# Mutational analysis of a minibinder against a Rap1a immunity protein domain

The target was a Rap1a immunity protein domain-containing protein from Alphaproteobacteria, possibly a single domain of it. Its site combined a helical surface, bearing aromatic and charged side chains, with neighbouring loops. All structures and binding effects described here were computed, not measured.

Target sequence: MMKRLFFFALLFLSLPKQDVFAFEDRRTVELMLVGCRFQAQRPAPVRDAEWSQSFECRDALRTIVADGRRQPKFLSSCVPDSVTEHEIARAVVQILERNPERFKERFDIRATTALHEAWPCP

Starting binder, 70 residues: SAEVRKIRKLLAKIENFISDVEADPEKDRERNRDFLKFLARKLEEFAKVSGVSEQARELLARARELLASM

Predicted starting complex, target first:
Amino acid sequence: MMKRLFFFALLFLSLPKQDVFAFEDRRTVELMLVGCRFQAQRPAPVRDAEWSQSFECRDALRTIVADGRRQPKFLSSCVPDSVTEHEIARAVVQILERNPERFKERFDIRATTALHEAWPCP
Amino acid sequence: SAEVRKIRKLLAKIENFISDVEADPEKDRERNRDFLKFLARKLEEFAKVSGVSEQARELLARARELLASM
Repeated sequence: MMKRLFFFALLFLSLPKQDVFAFEDRRTVELMLVGCRFQAQRPAPVRDAEWSQSFECRDALRTIVADGRRQPKFLSSCVPDSVTEHEIARAVVQILERNPERFKERFDIRATTALHEAWPCP
Repeated sequence: SAEVRKIRKLLAKIENFISDVEADPEKDRERNRDFLKFLARKLEEFAKVSGVSEQARELLARARELLASM
């Protein structure tokens, strides 16, 4: 009996947060755009200061793209498998740079809306 | 140390990239090949760092295998 109650409590405690609206990355658009501009370019950035920031953008966008289909309809994105990671970054940069007055806002939220604009799910 | 922890996190991101290229080597092949050459040089540097050298060598071997096939 006590083992079964402990197991259910552990299961509830180990469940991932299911609130897809709960964006947890506090980095701003302004901060992330530095690396995302490098990630968006051709050819790939191969200088020390550029590549690590490019990878921060790649890693952040990789996560946001992976969550895209699970977002509510008004935020959902369906990036085709044929689209490259540098093309994803380019689209996000182009969309976000249209509104520099919003650069202090959170990148994870703004990038999610950018992906929705670029690749909305049917 | 703080520096070793930063390198470990970076190696995890490098591993994600290498895994993604291994899964579809033809996607964005030219750009990825150029970046893998650069990453191999960085991994050689990390292979000299105590605390991360084994992880870096494993990733370096995978990067070199990809480059040989690309």

Binder helices 1 and 2 initially covered target W51 and F55, while the connecting loop reached target D81–T84. Each mutant was made from, and compared with, the best design so far, termed the reference.

## 1. Positions 14, 20 and 39

The mutant combining I14→M, D20→E and L39→H ranked far worse and had no reliable binding pose. Binder I14 and L39 had packed against target W51, and D20 had formed salt bridges with target R58 and R62. Polar histidine may have suited the aromatic patch poorly, although its effect was not isolated.

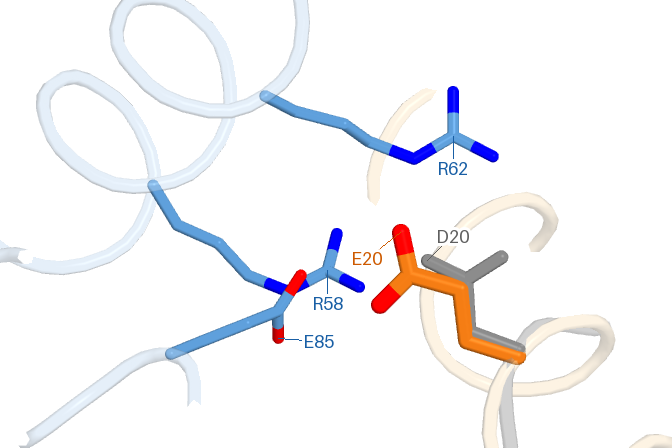
D20→E overlaid on the reference pose near target R58, R62 and E85, with the old side chain gray, the new one orange and target residues blue. Here and below, any dashes link polar atoms that lie close in one sampled model; some don't hold up in repeat predictions, and the text doesn't count them.

## 2. Positions 10, 28, 35 and 42

Together, L10→F, D28→L, F35→M and K42→F were predicted to be severely damaging. The complex could not be modelled with confidence. Nonpolar replacements could not sustain the salt bridges from binder D28 and K42 to target R42 and D48, respectively, and the other mutations reshaped side chains lying against target W51.

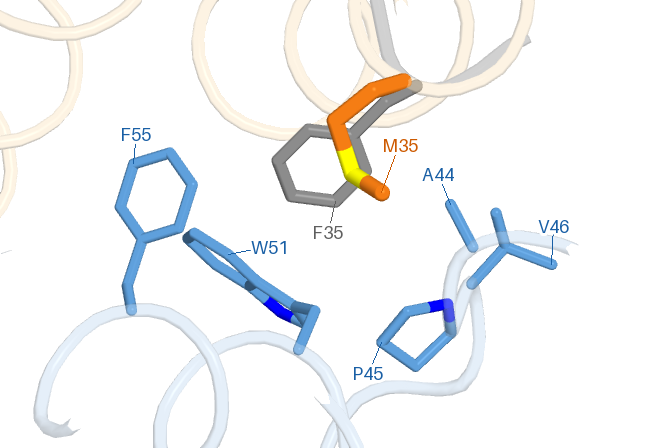
F35→M superimposed on the reference pose beside target A44, W51 and F55.

## 3. Positions 12, 13, 16 and 31

With A12→D, K13→Y, N16→D and R31→W, the modelled interface improved, and all were carried forward. Binder Y13 kept the packing against target F55 and D59 but gave up lysine's salt bridge to target E56. In helix 2, W31 lay against target Q39, A44 and H86 and retained a hydrogen bond to the backbone of target Q41. Binder D16 only grazed target R58, and D12 made no lasting contact. The broad aromatic rings may have fitted the surface better, but no single mutation could be credited.

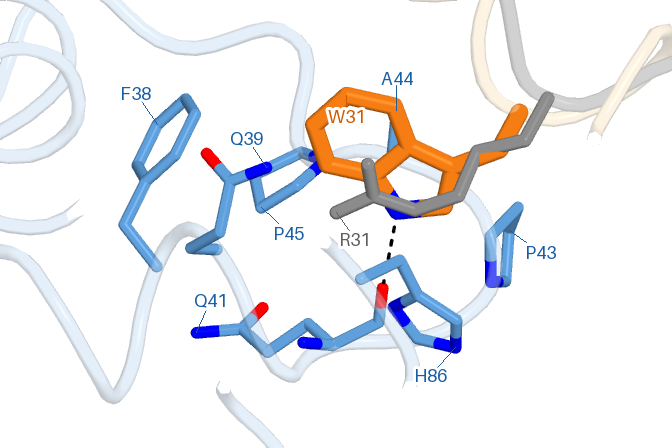
R31→W among target Q39, Q41, A44 and H86.

## 4. Positions 13, 20 and 39

Y13→F, D20→V and L39→E underperformed greatly in silico, leaving the pose uncertain. Tyrosine lost only its hydroxyl, whereas valine removed the charge facing target R58 and R62, and glutamate introduced one beside target W51 and F55. The latter changes seemed the likelier causes.

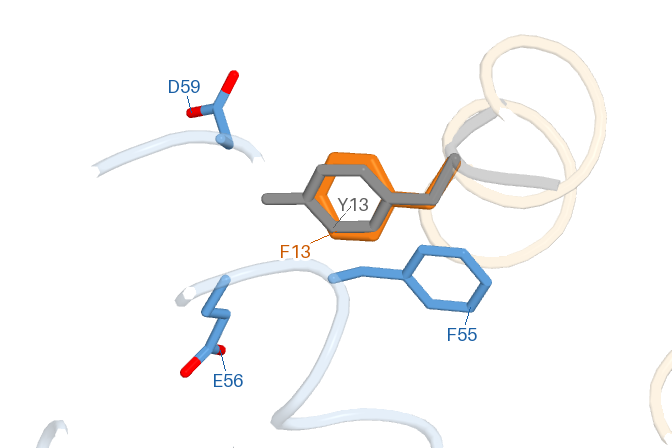
Y13→F overlaid on the reference pose near target F55, E56 and D59.

## 5. Positions 13, 34 and 41

Combining Y13→K, D34→F and R41→M was expected to reduce affinity sharply. The restored lysine packed against target F55 and paired with target D59, while binder positions 34 and 41 remained marginal to the interface. Elsewhere, binder D28 lost its salt bridge to target R42, and W31 lost contact with target A44 and its hydrogen bond to target Q41.

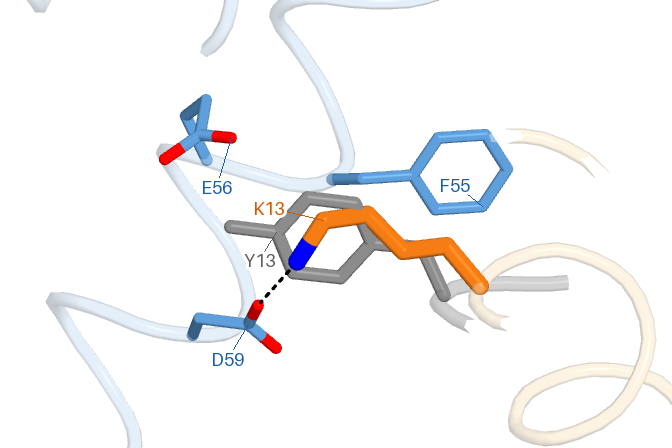
Y13→K beside target F55, E56 and D59.

## 6. Positions 27, 35, 41 and 42

The modelled interface deteriorated drastically with K27→M, F35→K, R41→K and K42→L, and no dependable pose emerged. The mutant lacked the amines with which binder K27 and K42 had engaged the target's D81 backbone and D48 side chain. It also placed a charge where binder F35 had met target F38 and F55, probably a costly site to bury one.

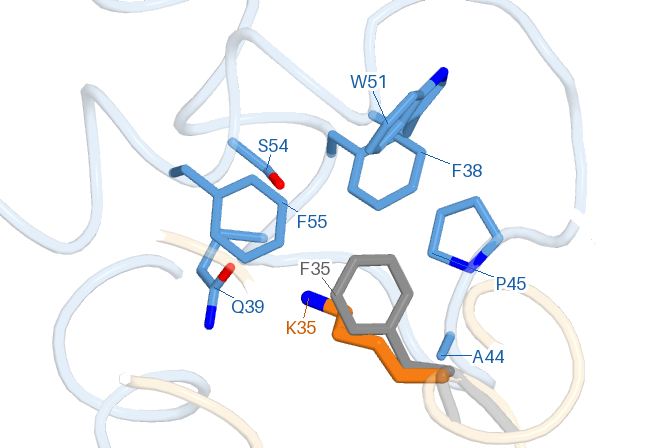
F35→K superimposed on the reference pose near target F38, W51 and F55.

## 7. Position 58

E58→R was predicted to be tolerated, ranking about level with the reference, and was not retained. Neither side chain at this helix 3 position consistently touched the target, which may explain why charge reversal mattered little.

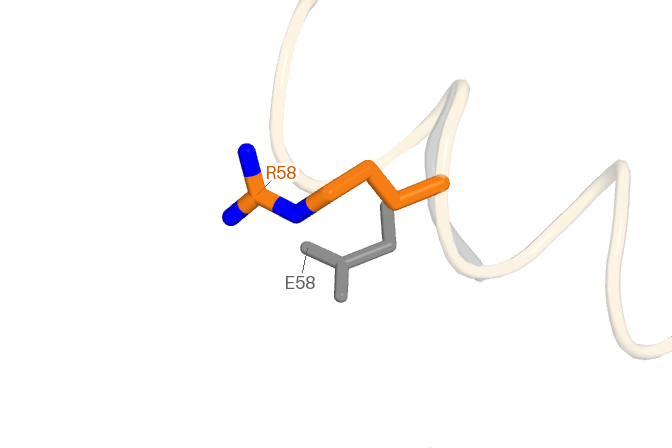
E58→R, with no target residue close enough to be shown.

## 8. Positions 10, 13 and 17

A mutant carrying L10→V, Y13→A and F17→M ranked far below the reference and lacked a credible pose. Along helix 1, binder L10 had contacted target W51 and S52, Y13 target F55 and D59, and F17 target R58. Smaller or more flexible side chains presumably covered this surface less completely.

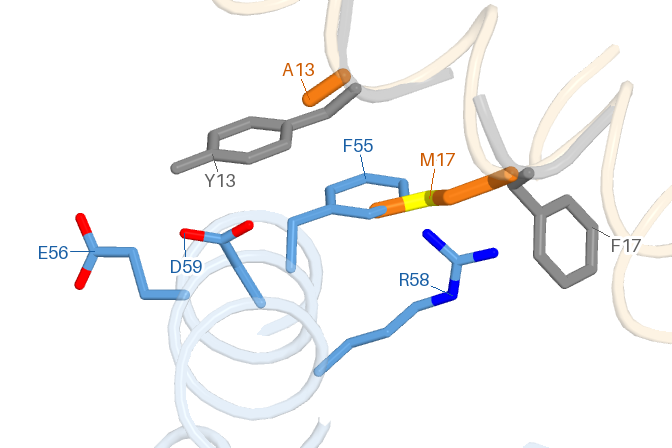
F17→M and Y13→A overlaid on the reference pose near target F55, R58 and D59.

## 9. Positions 13, 14 and 20

Y13→E, I14→Y and D20→Q proved highly damaging in the prediction, with no convincing placement of the binder. Glutamate may have been repelled by target E56 and D59, and tyrosine may have crowded target F55. Neutral glutamine could not reproduce the salt bridges of binder D20.

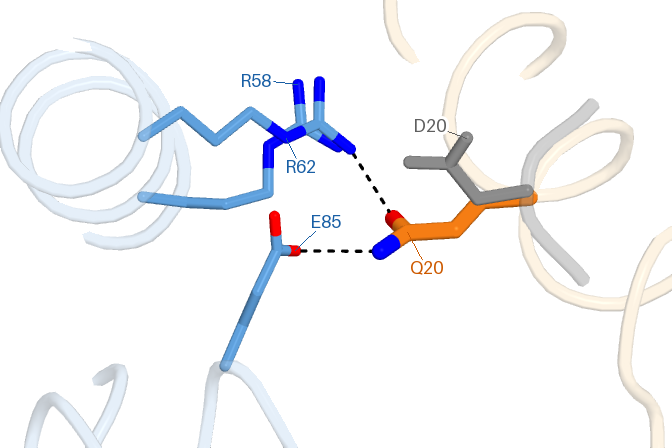
D20→Q near target R58, R62 and E85.

## 10. Position 38

F38→L outperformed the reference in silico and replaced it. The binder's phenylalanine had lain against target V46, R47, D48 and W51; leucine kept W51 and reached the target's own F38. Binder D34 and F35 gained packing against target P43, although the salt bridge from binder D28 to target R42 was lost. The smaller side chain may have let helix 2 settle differently against this loop.

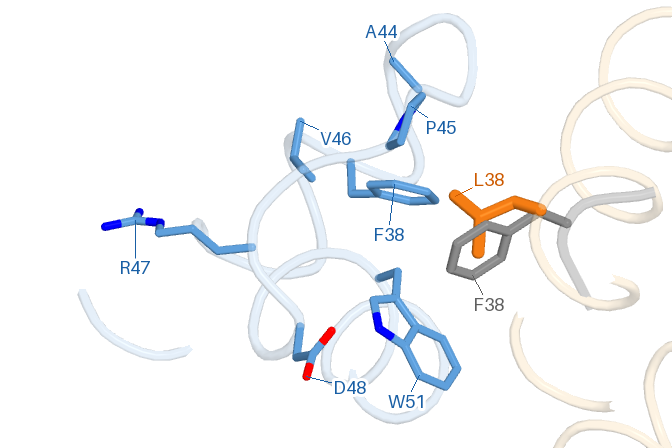
Binder F38→L near target F38, V46 and W51.

## 11. Position 27

A large drop in affinity was expected for K27→A. This loop lysine had hydrogen-bonded to the backbone of target D81 and packed against target T84, whereas alanine made no persistent contact. As the only change, it suggested that the long, amine-tipped side chain anchored this edge of the interface.

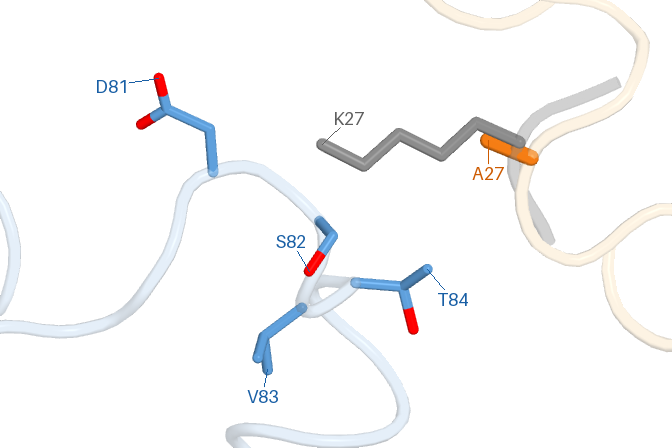
K27→A opposite target D81, S82, V83 and T84.

## 12. Positions 19, 31, 49 and 70

S19→D, W31→R, V49→I and M70→Q together ranked much worse, and the binding mode was unresolved. Of these binder residues, only W31 had steadily engaged the target, including its F38, Q39, P43 and H86. Losing the indole was a plausible cause, although arginine had supported a pose in the starting design.

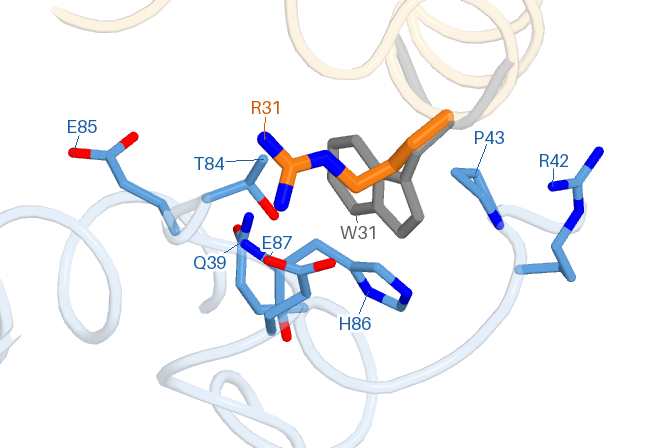
W31→R superimposed on the reference pose near target Q39, P43 and H86.

## 13. Position 50

S50→P underperformed in silico. Neither residue at this binder loop position made stable target contacts, so the contacts offered no explanation; proline may have constrained the backbone unfavorably.

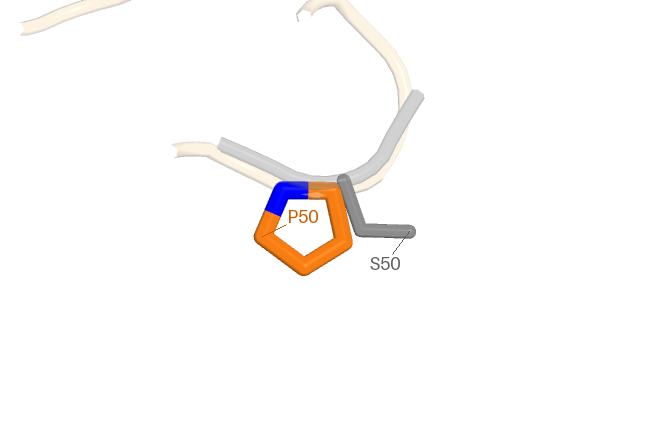
S50→P, with no target residue within drawing range.

## 14. Position 37

For K37→R, the prediction was reduced affinity. The helix 2 side chain stayed positive and had no regular target partner before or after, leaving the decline unexplained.

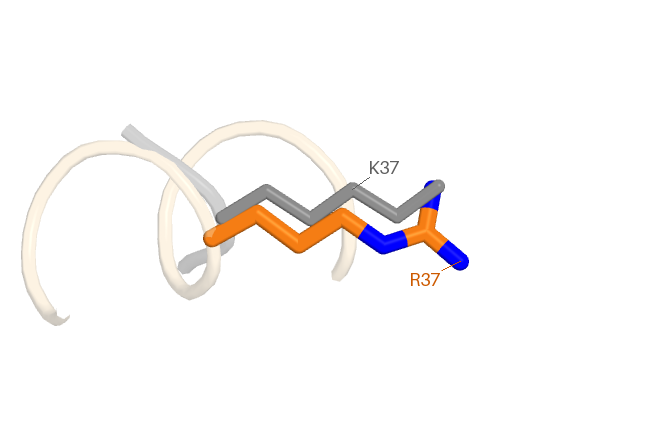
K37→R, with no target residue near enough to appear.

## 15. Positions 12, 13, 31 and 38

D12→A, Y13→H, W31→V and L38→S caused a steep deterioration of the modelled interface, with no trustworthy pose. The mutations shrank the binder side chains covering target F55 (Y13), Q39 and H86 (W31), and F38 and W51 (L38). The combined loss of packing surface was a likely cause.

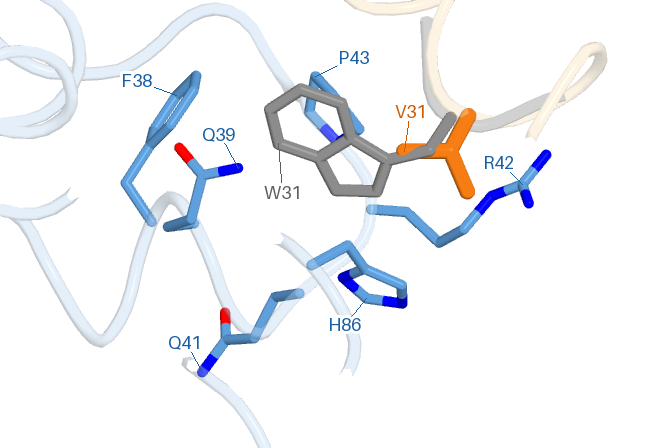
W31→V overlaid on the reference pose near target F38, Q39, P43 and H86.

## 16. Position 38

L38→V ranked worse. Valine retained target W51 but exchanged target F38 for V46, and binder W31 and D34 lost their packing against target P43. New contacts from binder K9 and Y13 to target E56 apparently did not compensate. Valine's branching next to the backbone may have suited this helical position less well.

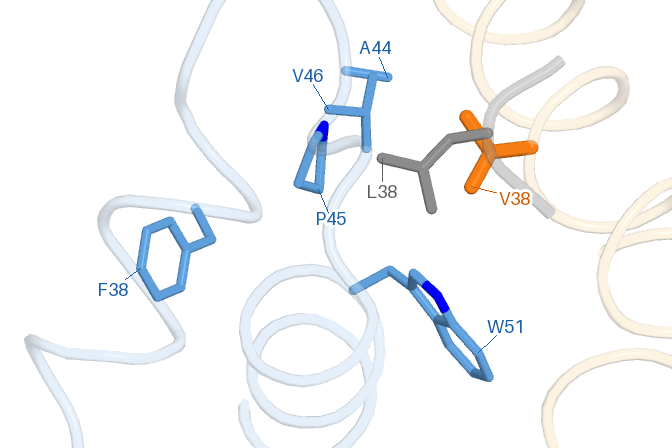
L38→V beside target F38, V46 and W51.

## 17. Positions 37, 38 and 65

The combination of K37→R, L38→P and E65→K was predicted to be advantageous and became the reference. Binder P38 packed against target A44 and W51, while R37 and K65 had no steady target partners. Binder L10 gained target F55 and Y13 gained target E56 and D59, though W31 lost its hydrogen bond to target Q41 and its packing on P43. Proline may have reshaped helix 2, but its contribution was not isolated. Notably, K37→R alone had ranked worse.

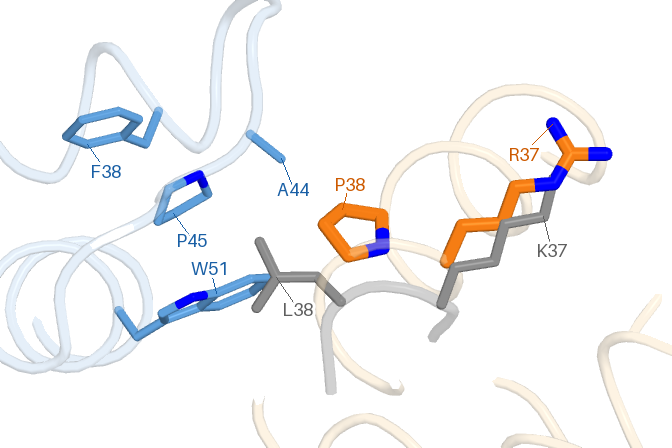
L38→P and K37→R with target F38, A44, P45 and W51.

## 18. Positions 14, 16, 17 and 20

I14→M, D16→W, F17→D and D20→W were expected to reduce affinity greatly, and gave no well-defined complex. By this stage, binder D16 and D20 both formed salt bridges with target R58 and R62, which tryptophan could not replace. Aspartate at position 17 also put a charge where phenylalanine had packed against target F55 and R58.

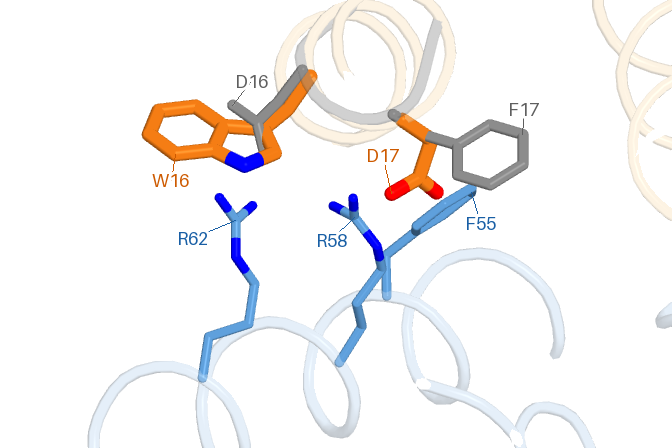
D16→W and F17→D superimposed on the reference pose near target F55, R58 and R62.

## Final design

Mutant 17 was the best overall, ranking far above the start with a confidently predicted interface. It carried A12→D, K13→Y, N16→D, R31→W, K37→R, F38→P and E65→K.

Final sequence: SAEVRKIRKLLDYIEDFISDVEADPEKDREWNRDFLRPLARKLEEFAKVSGVSEQARELLARARKLLASM

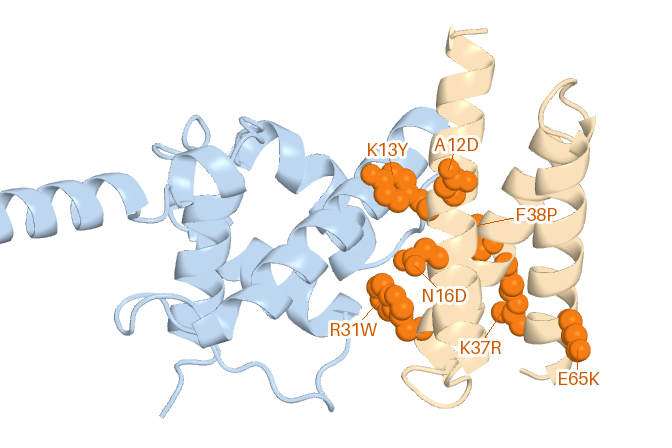
The final complex, with the target pale blue, the binder pale orange and side chains that differ from the start as orange spheres.

## What the predictions favored

The predictions favored nonpolar and aromatic coverage of target W51 and F55, supplied by binder L10, Y13, I14, F17, F35, P38 and L39. At position 38, leucine outranked phenylalanine and valine, while proline appeared only alongside other mutations. Binder W31 provided a broad ring against target A40–R42 and H86.

Complementary polar groups bordered this core: binder D16 and D20 for target R58 and R62, D34 for target R42, K42 for target D48, and D28 for target T84 and H86. Binder K27, reaching the target's D81 backbone, had direct support from a single mutation.

The models argued against truncating K27, introducing proline at position 50, placing charges in the nonpolar core, shrinking the aromatic side chains or neutralizing the salt bridges. The last three cautions rested on combined mutations and were less certain for any one position.